Binding an F-box Associated Domain with a Helical Minibinder

How does a small helical protein hold on to a surface that is greasy and aromatic in one place and charged in the next? That was the problem posed by this target, the F-box associated domain-containing protein from Brassica. The site is mostly strands. W55, Y57 and Y61 offer aromatic rings, and V59, L68, I75, V97, I98 and F100 add more greasy surface. Among them sit R60, R70 and E79, while the nearby loops bring K5, R6, R22 and D54. A binder must cover the grease without stranding a charge.

Target sequence: MLISKRCVNECVVDDVLYSHDRVMNTLRAYDPNQKSWRVVEGVEELLARTICSDWSYTVRYGGNLALLFRRPGEIWCAEISLERRLGGEIWGKLSGVIRF

Starting binder sequence: MSEKKYRLMADAVIKMLRDAYEAYKNGDYDEEMKMTAEVADFLLEKLIEEGAEGLKKVVKEAHEKDPSLKAVTKYLLERIENRKSSLSLIEYLQ

Backbone model:
């Protein structure tokens, strides 16, 4: 029997698998044709704020991706819209942040 | 927050607790899942403060539509209706 384990740092949006890499502080999209991960462009400033966070969670959020992470005394929910461009690049744009 | 964003956040809380519940059932409840459940409970309290009746509606809809969420949505309805309870999901299931 195969045991499926949910990875909290991964989710699928519009048939593309995304992962938040907390070590490198990048958002990655899996390219099944190259069988490799590509870095999502355009959200570097947001992702810099995940430095030293001890927890993050990715989830589909309507047609977008939500990245949740902890900062001292607060939880951030960052909504990221995603666009595939020519050449297979995927670009993200921060479209909203909610802090708790 | 906007009604659309509130609902999307409520859905996210449900999914976070589902992940923790499935990990617990499968013997895979590690520190990452514990933190996920703790963050979900924190966000739950914030959503209740903002609009408990709206949250209750979202949770009831999930309960009716997806049988796999029954344990999680039952827990959530208890937390929403019994404001004195501070049980975590895992404590509730025990």
């Amino acid at each position: 029997m195969l045991i499926s384990k949910r990875c909290v740092n991964e989710c699928v949006v519009d048939d593309v698998l995304y992962s938040h890499d907390r070590v490198m502080n990048t958002l990655r999209a899996y390219d099944p044709n190259q069988k490799s991960w590509r870095v999502v462009e355009g959200v570097e400033e947001l992702l810099a704020r995940t430095i030293c966070s001890d927890w993050s969670y990715t989830v589909r959020y309507g047609g977008n991706l939500a990245l949740l992470f902890r900062r001292p005394g607060e939880i951030w929910c960052a909504e990221i819209s995603l666009e595939r461009r020519l050449g297979g690049e995927i670009w993200g744009k921060l479209s909203g942040v909610i802090r708790f | 927050m906007s009604e659309k964003k509130y609902r999307l956040m409520a859905d996210a809380v449900i999914k976070m607790l589902r992940d923790a519940y499935e990990a617990y059932k499968n013997g895979d409840y590690d520190e990452e899942m514990k933190m996920t459940a703790e963050v979900a409970d924190f966000l739950l309290e914030k959503l209740i403060e903002e609009g408990a009746e709206g949250l209750k509606k979202v949770v009831k809809e999930a309960h009716e539509k997806d049988p796999s969420l029954k344990a999680v949505t039952k827990y959530l309805l208890e937390r929403i209706e019994n404001r004195k309870s501070s049980l975590s999901l895992i404590e509730y299931l025990q």

Every structure, contact and change in binding described here was computed, not measured, and whether any of these designs binds in reality is unknown.

The starting model used two helices. On helix 1, the binder's K5 paired with the target's E79, L8 lay on Y61, M9 covered C77 and F100, M16 sat against W55 and Y57, and D19 paired with R6. On helix 2, T36 hydrogen-bonded to W55, V39 touched W55 and I75, and F42 and L43 covered I75 and F100. D30, in the loop between the helices, paired with the target's K5. This was the first working design.

Candidate 1. The mutations were M16I, V39E and F42W, and predicted binding was far weaker. I16 kept Y57 but lost W55. E39 still touched W55 and I75 and gained a salt bridge with R70, while W42 spread onto G73 and E74. The binder's K5 lost its contacts with Y61 and E79. One likely reason is that E39 put a charge among greasy neighbors, though the three changes can't be separated. The starting design stayed in place.

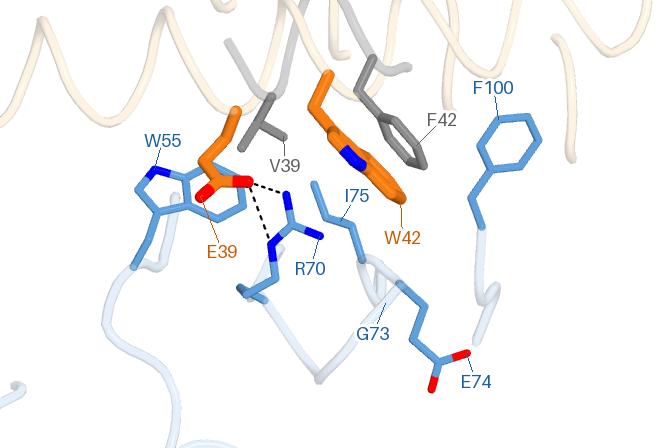
Close-up of F42W and V39E with the target's W55, R70, G73, E74, I75 and F100; the old side chains are gray, the new ones orange and the target's residues blue. Dashes in these pictures mark polar contacts in a single prediction; a bond that most other predictions lack is treated as absent in the text.

Candidate 2. Here K5E, K15R and L43M came together, and the trio was predicted to bind more weakly. The binder's K5 had paired with E79; E5 rested on I98 instead. R15 lay along Y57 and V59, and M43 kept I75 and F100 while adding L68. The charge reversal at position 5 probably hurt, since an acid can't pair with the acidic E79. The working design did not change.

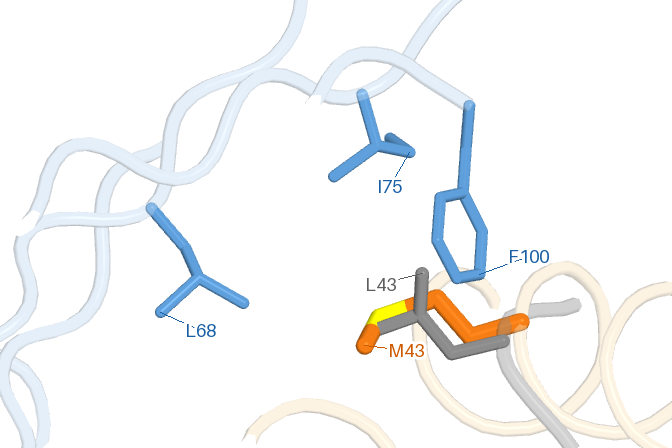
Close-up of L43M with the target's L68, I75 and F100.

Candidate 3. A single mutation, M16Y, sent computed binding down sharply. M16 had nestled against W55 and Y57 from the middle of helix 1. With Y16 the model gave no reliable placement, so there were no new contacts to read. Perhaps the bulkier, stiffer ring could not settle where a flexible methionine had. M16 was kept.

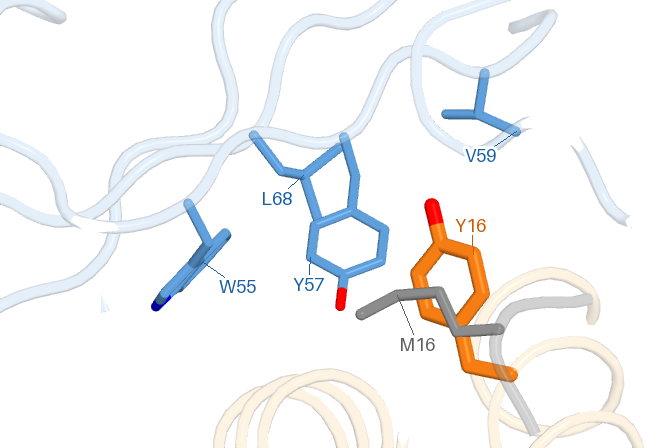
Close-up of M16Y with the target's W55, Y57, V59 and L68.

Candidate 4. D28E, in the loop between the helices, left predicted binding about level. D28 had no steady partner, and E28 only grazed R6. Nearby, D19 gave up its salt bridge with R6 but touched Y57, and D30 lost its pairing with the target's K5. An acid had replaced an acid away from the main contacts, which may be why so little changed. The working design stood.

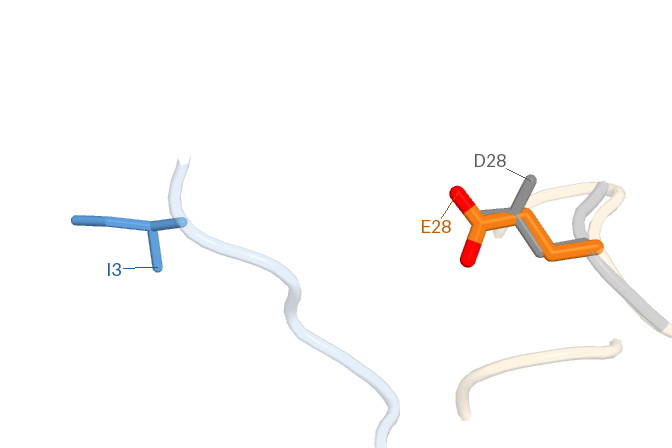
Close-up of D28E with the target's I3.

Candidate 5. E32Q, on helix 2, was also predicted to make no real difference. E32 had rested against V8; the side chain of Q32 instead hydrogen-bonded to the backbone of D54. One modest contact seems to have been traded for another, with the negative charge apparently dispensable here. The starting design was still the one to beat.

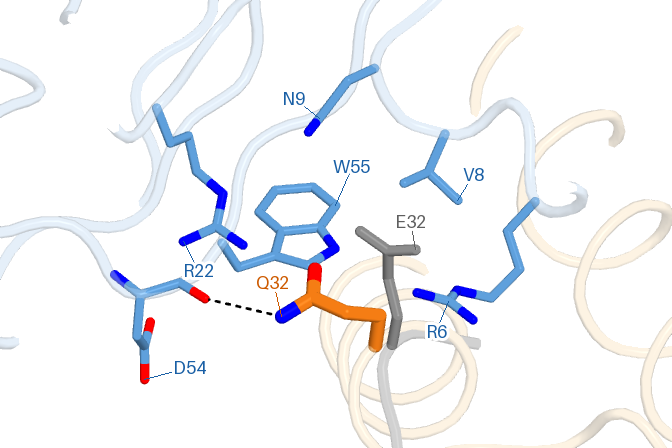
Close-up of E32Q with the target's R6, V8, N9, R22, D54 and W55.

Candidate 6. K5R, L8N and L44F were combined, and computed binding fell a long way. R5 rested on I98 and no longer bonded to Y61 or E79. N8 kept Y61 but lost G62, and position 44 had no steady target contact before or after. M1 also came away from F100, and M16 from W55. Swapping greasy L8 for a shorter, polar asparagine beside Y61 is a plausible cost, but not an isolated one. The set was dropped.

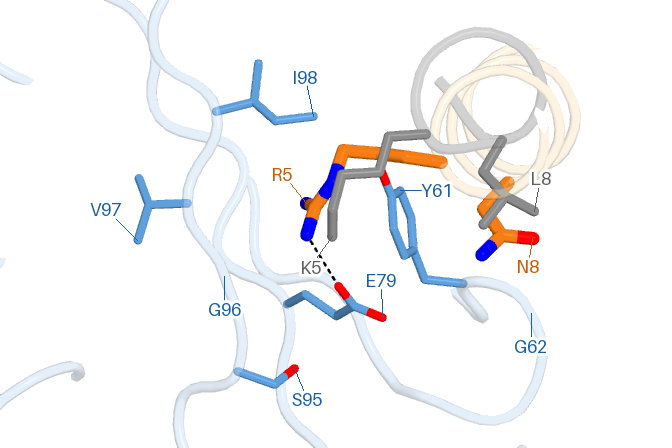
Close-up of K5R and L8N with the target's Y61, G62, E79, S95, G96, V97 and I98.

Candidate 7. L43E was tested alone, and predicted binding held about steady. That is surprising, because L43 had covered I75 and F100 while E43 scarcely met I75. But the whole pose shifted: L8 reached F100, and the side chains of K5 and K15 hydrogen-bonded to the backbones of R99 and E10. Those new contacts may have made up for the lost ones. L43 remained.

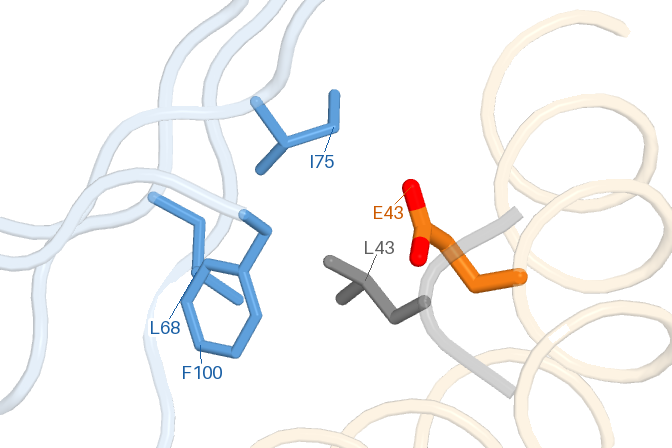
Close-up of L43E with the target's L68, I75 and F100.

Candidate 8. With L8E, R18Q and E32A, the design was predicted to bind far more weakly. E8 kept Y61 and gained a salt bridge with R60. Q18 made no steady contact, though it removed a positive charge that had sat near R6, and A32 lost V8. The new salt bridge evidently did not rescue the trio; a charge where leucine had lain on an aromatic ring may be part of the reason. Nothing was carried forward.

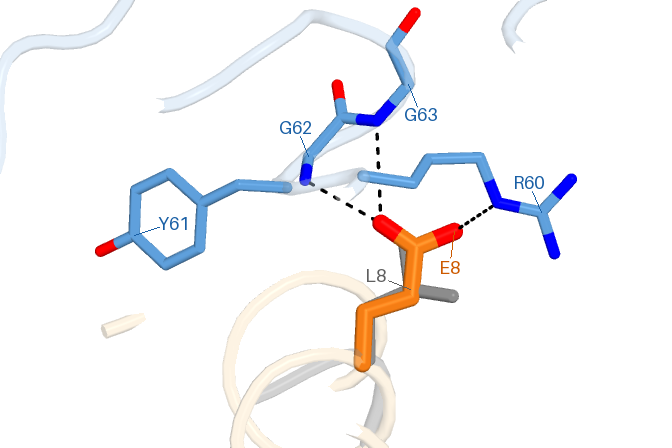
Close-up of L8E with the target's R60, Y61, G62 and G63, the old binder laid onto the new pose.

Candidate 9. K15I, M16H and R18E all fell on one stretch of helix 1, and predicted binding was much weaker. K15 and R18 had each sat near a target arginine, R60 and R6, and M16 had covered W55 and Y57. No trustworthy pose came back, so the new contacts can't be described. Polar histidine may suit the greasy place of M16 poorly, but the other two changes could share the blame. The working design was untouched.

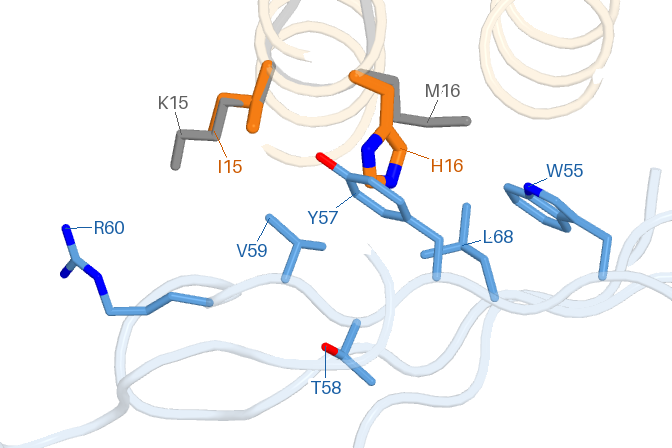
Close-up of M16H and K15I with the target's W55, Y57, T58, V59, R60 and L68, the variant laid onto the earlier design's pose.

Candidate 10. L8M, a lone mutation, was predicted to bind more tightly. L8 had lain on Y61 and G62; M8 lay on Y61 and E79. Around it, K4 took over the salt bridge with E79 as K5 let go, M9 added I98, and D11 touched Y61. Methionine is longer and more flexible than leucine, which may have helped it follow this surface. M8 entered the working design.

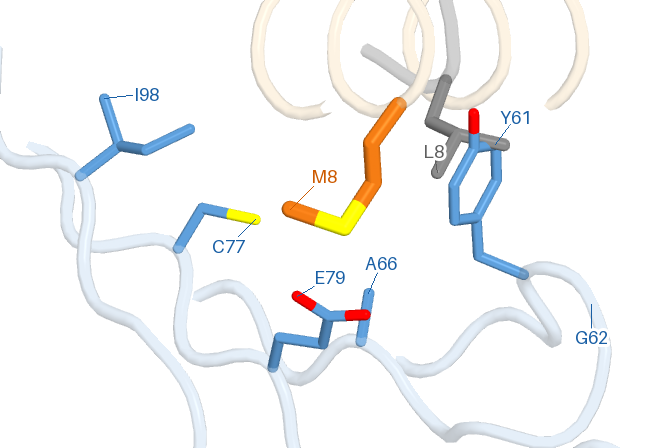
Close-up of L8M with the target's Y61, G62, A66, C77, E79 and I98.

Candidate 11. M9H, E32P and F42M were added to that design, and computed binding dropped steeply. H9 gained a hydrogen bond to Y61 and kept I98 and F100, but lost C77. P32 still met V8 without E32's salt bridge to R22. M42 barely reached I75 and missed F100, both of which F42 had covered. Losing that aromatic bulk is a reasonable suspect, not a proven one. The M8 design held its place.

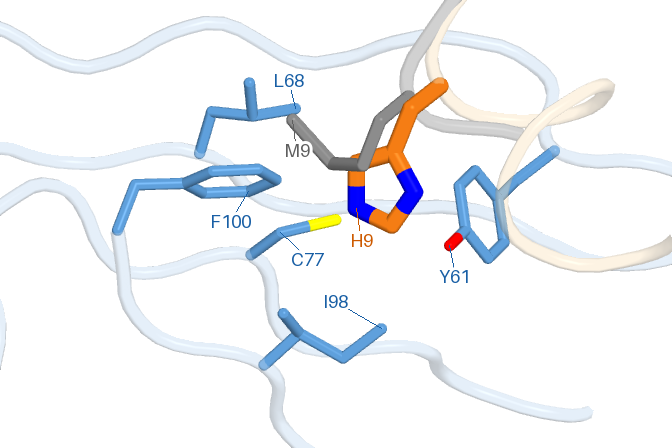
Close-up of M9H with the target's Y61, L68, C77, I98 and F100.

Candidate 12. K4H, K5Q and D11Y arrived together near the start of helix 1, and predicted binding was stronger. H4 kept Y61 and exchanged K4's salt bridge with E79 for a hydrogen bond. Q5 stayed on I98, and Y11 stayed on Y61, now ring to ring. An aromatic side chain in place of an acid there could well help, but the gain belongs to the set. All three mutations joined M8 in the working design.

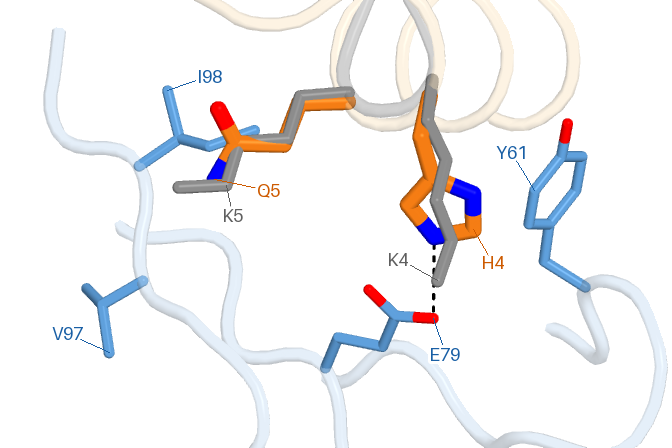
Close-up of K4H and K5Q with the target's Y61, E79, V97 and I98.

Candidate 13. R7W, M35F and F42W all enlarged or added rings, and the result was predicted to bind more weakly. Yet W7 only brushed Y61, as R7 had, F35 kept W55 and added R70, and W42 held both I75 and F100. On contacts alone this should not have looked worse, so the loss is unexplained. The working design was unchanged.

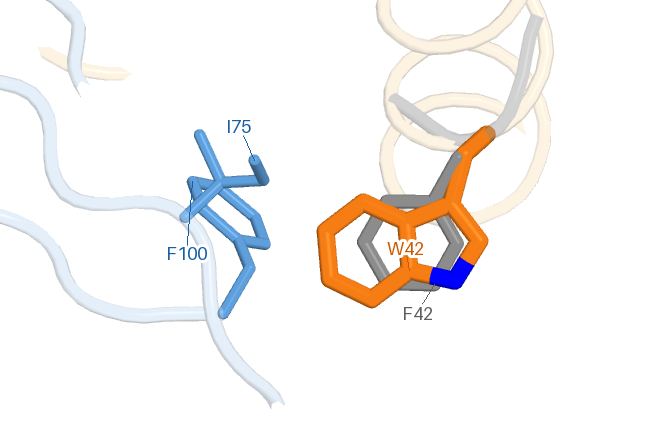
Close-up of F42W with the target's I75 and F100.

Candidate 14. Y6L, Y11F and T73A left computed binding roughly where it was. Positions 6 and 73 had no steady target contact in either version. F11 kept Y61 and added V59, while M8 lost A66. Since phenylalanine keeps the ring and drops only the hydroxyl, the ring may be what matters at position 11. Y11 stayed.

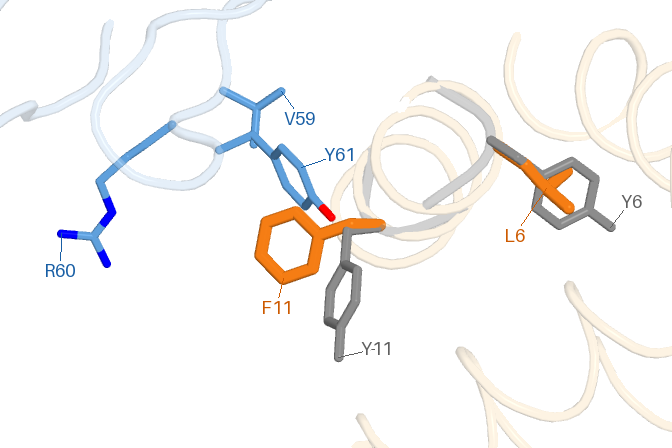
Close-up of Y11F and Y6L with the target's V59, R60 and Y61.

Candidate 15. H4K, M33A and L44I together made no clear difference to predicted binding. K4 kept Y61 and restored the salt bridge with E79. A33 lost the contacts M33 had made with R6 and V8, and position 44 again faced no steady partner. Lysine and histidine can both answer an acid such as E79, which may explain the even result. H4 was retained.

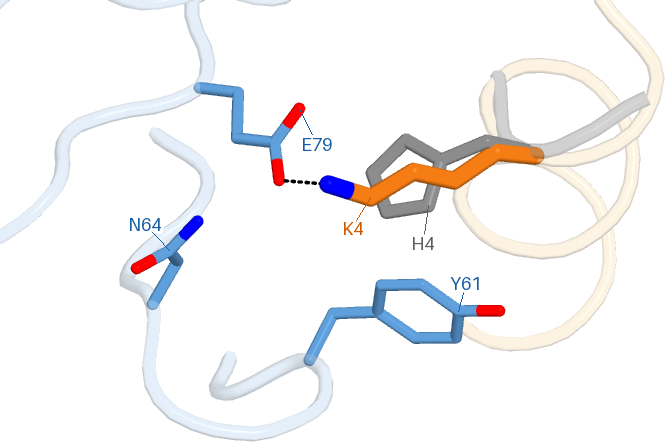
Close-up of H4K with the target's Y61, N64 and E79.

Candidate 16. R7F, M8W and T36I were tried together, and predicted binding was far weaker. W8 actually touched more than M8 had, adding C77 and I98, and F7 still only brushed Y61. But I36 kept Y57 and lost the hydrogen bond to W55, and M16 also came away from W55. Isoleucine's side chain can't hydrogen-bond, so T36I may account for some of the loss. The working design remained.

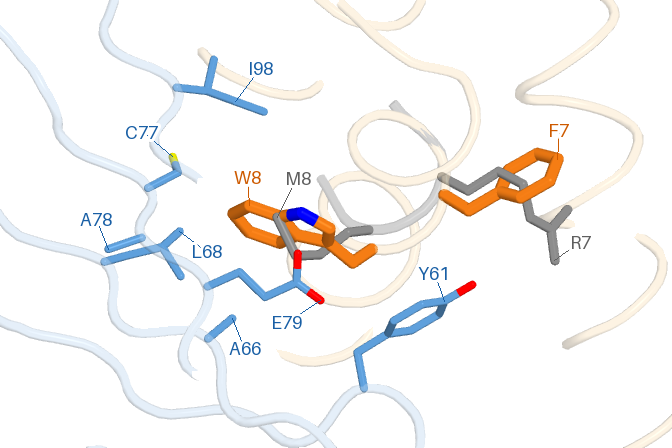
Close-up of M8W and R7F with the target's Y61, A66, L68, C77, A78, E79 and I98.

Candidate 17. H4Y, D30N and L43R lowered predicted binding. Y4 kept H4's contacts with Y61 and E79. R43 held F100, adding a side-chain hydrogen bond to its backbone, but lost I75. N30 no longer met the target's K5. Neutral asparagine can't form the salt bridge that D30 had made, a likely but unisolated cost. None of the three was adopted.

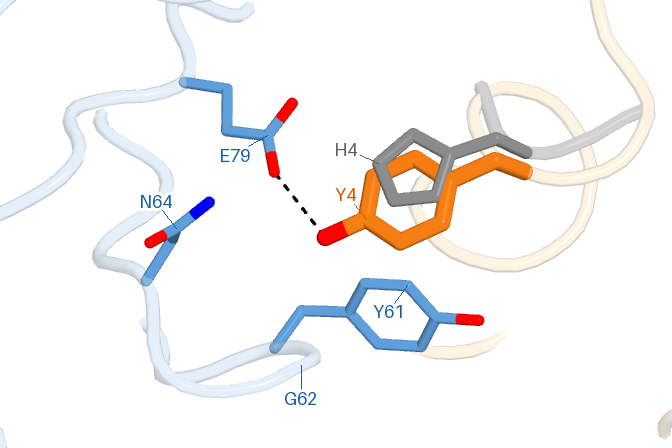
Close-up of H4Y with the target's Y61, G62, N64 and E79.

The best design overall was therefore candidate 12, which differed from the start by K4H, K5Q, L8M and D11Y and was predicted to bind more tightly than it.

Final binder sequence: MSEHQYRMMAYAVIKMLRDAYEAYKNGDYDEEMKMTAEVADFLLEKLIEEGAEGLKKVVKEAHEKDPSLKAVTKYLLERIENRKSSLSLIEYLQ

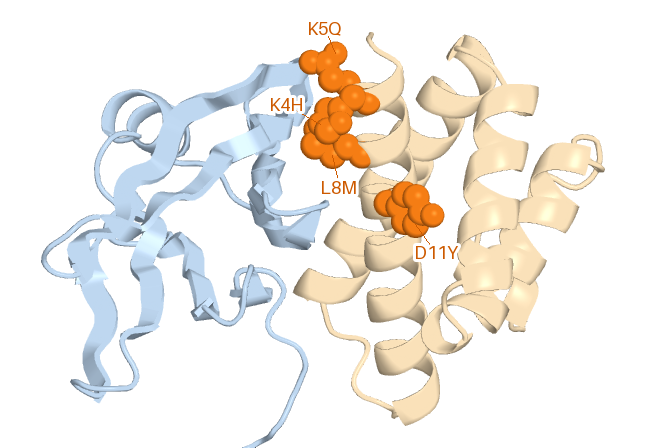
The whole final complex, with the target in pale blue, the binder in pale orange and the side chains that differ from the start as orange spheres.

So what does this target want from a binder? The predictions favor a greasy, flexible side chain at position 8, over Y61. Methionine beat leucine there in a clean comparison, while asparagine, glutamate and tryptophan appeared only in sets that fared much worse. They also favor keeping M16 against W55 and Y57: tyrosine alone was very costly, and isoleucine and histidine did no better in company.

Beside E79, position 4 seems to want a partner for an acid, either histidine or lysine. At position 11, an aromatic ring over Y61 looks suitable, with or without its hydroxyl. On helix 2, F42 is best left over I75 and F100, since tryptophan and methionine came only in losing sets. T36, which bonds to W55, and D30, which pairs with the target's K5, also look worth keeping, though neither was tested alone.

Some places were forgiving: D28E, E32Q and L43E each changed little. The main things to avoid are charges set into the greasy patches at positions 8 and 39, and the assumption that more contacts mean tighter predicted binding. W8 touched more of the target than M8 did, in a design that fared far worse.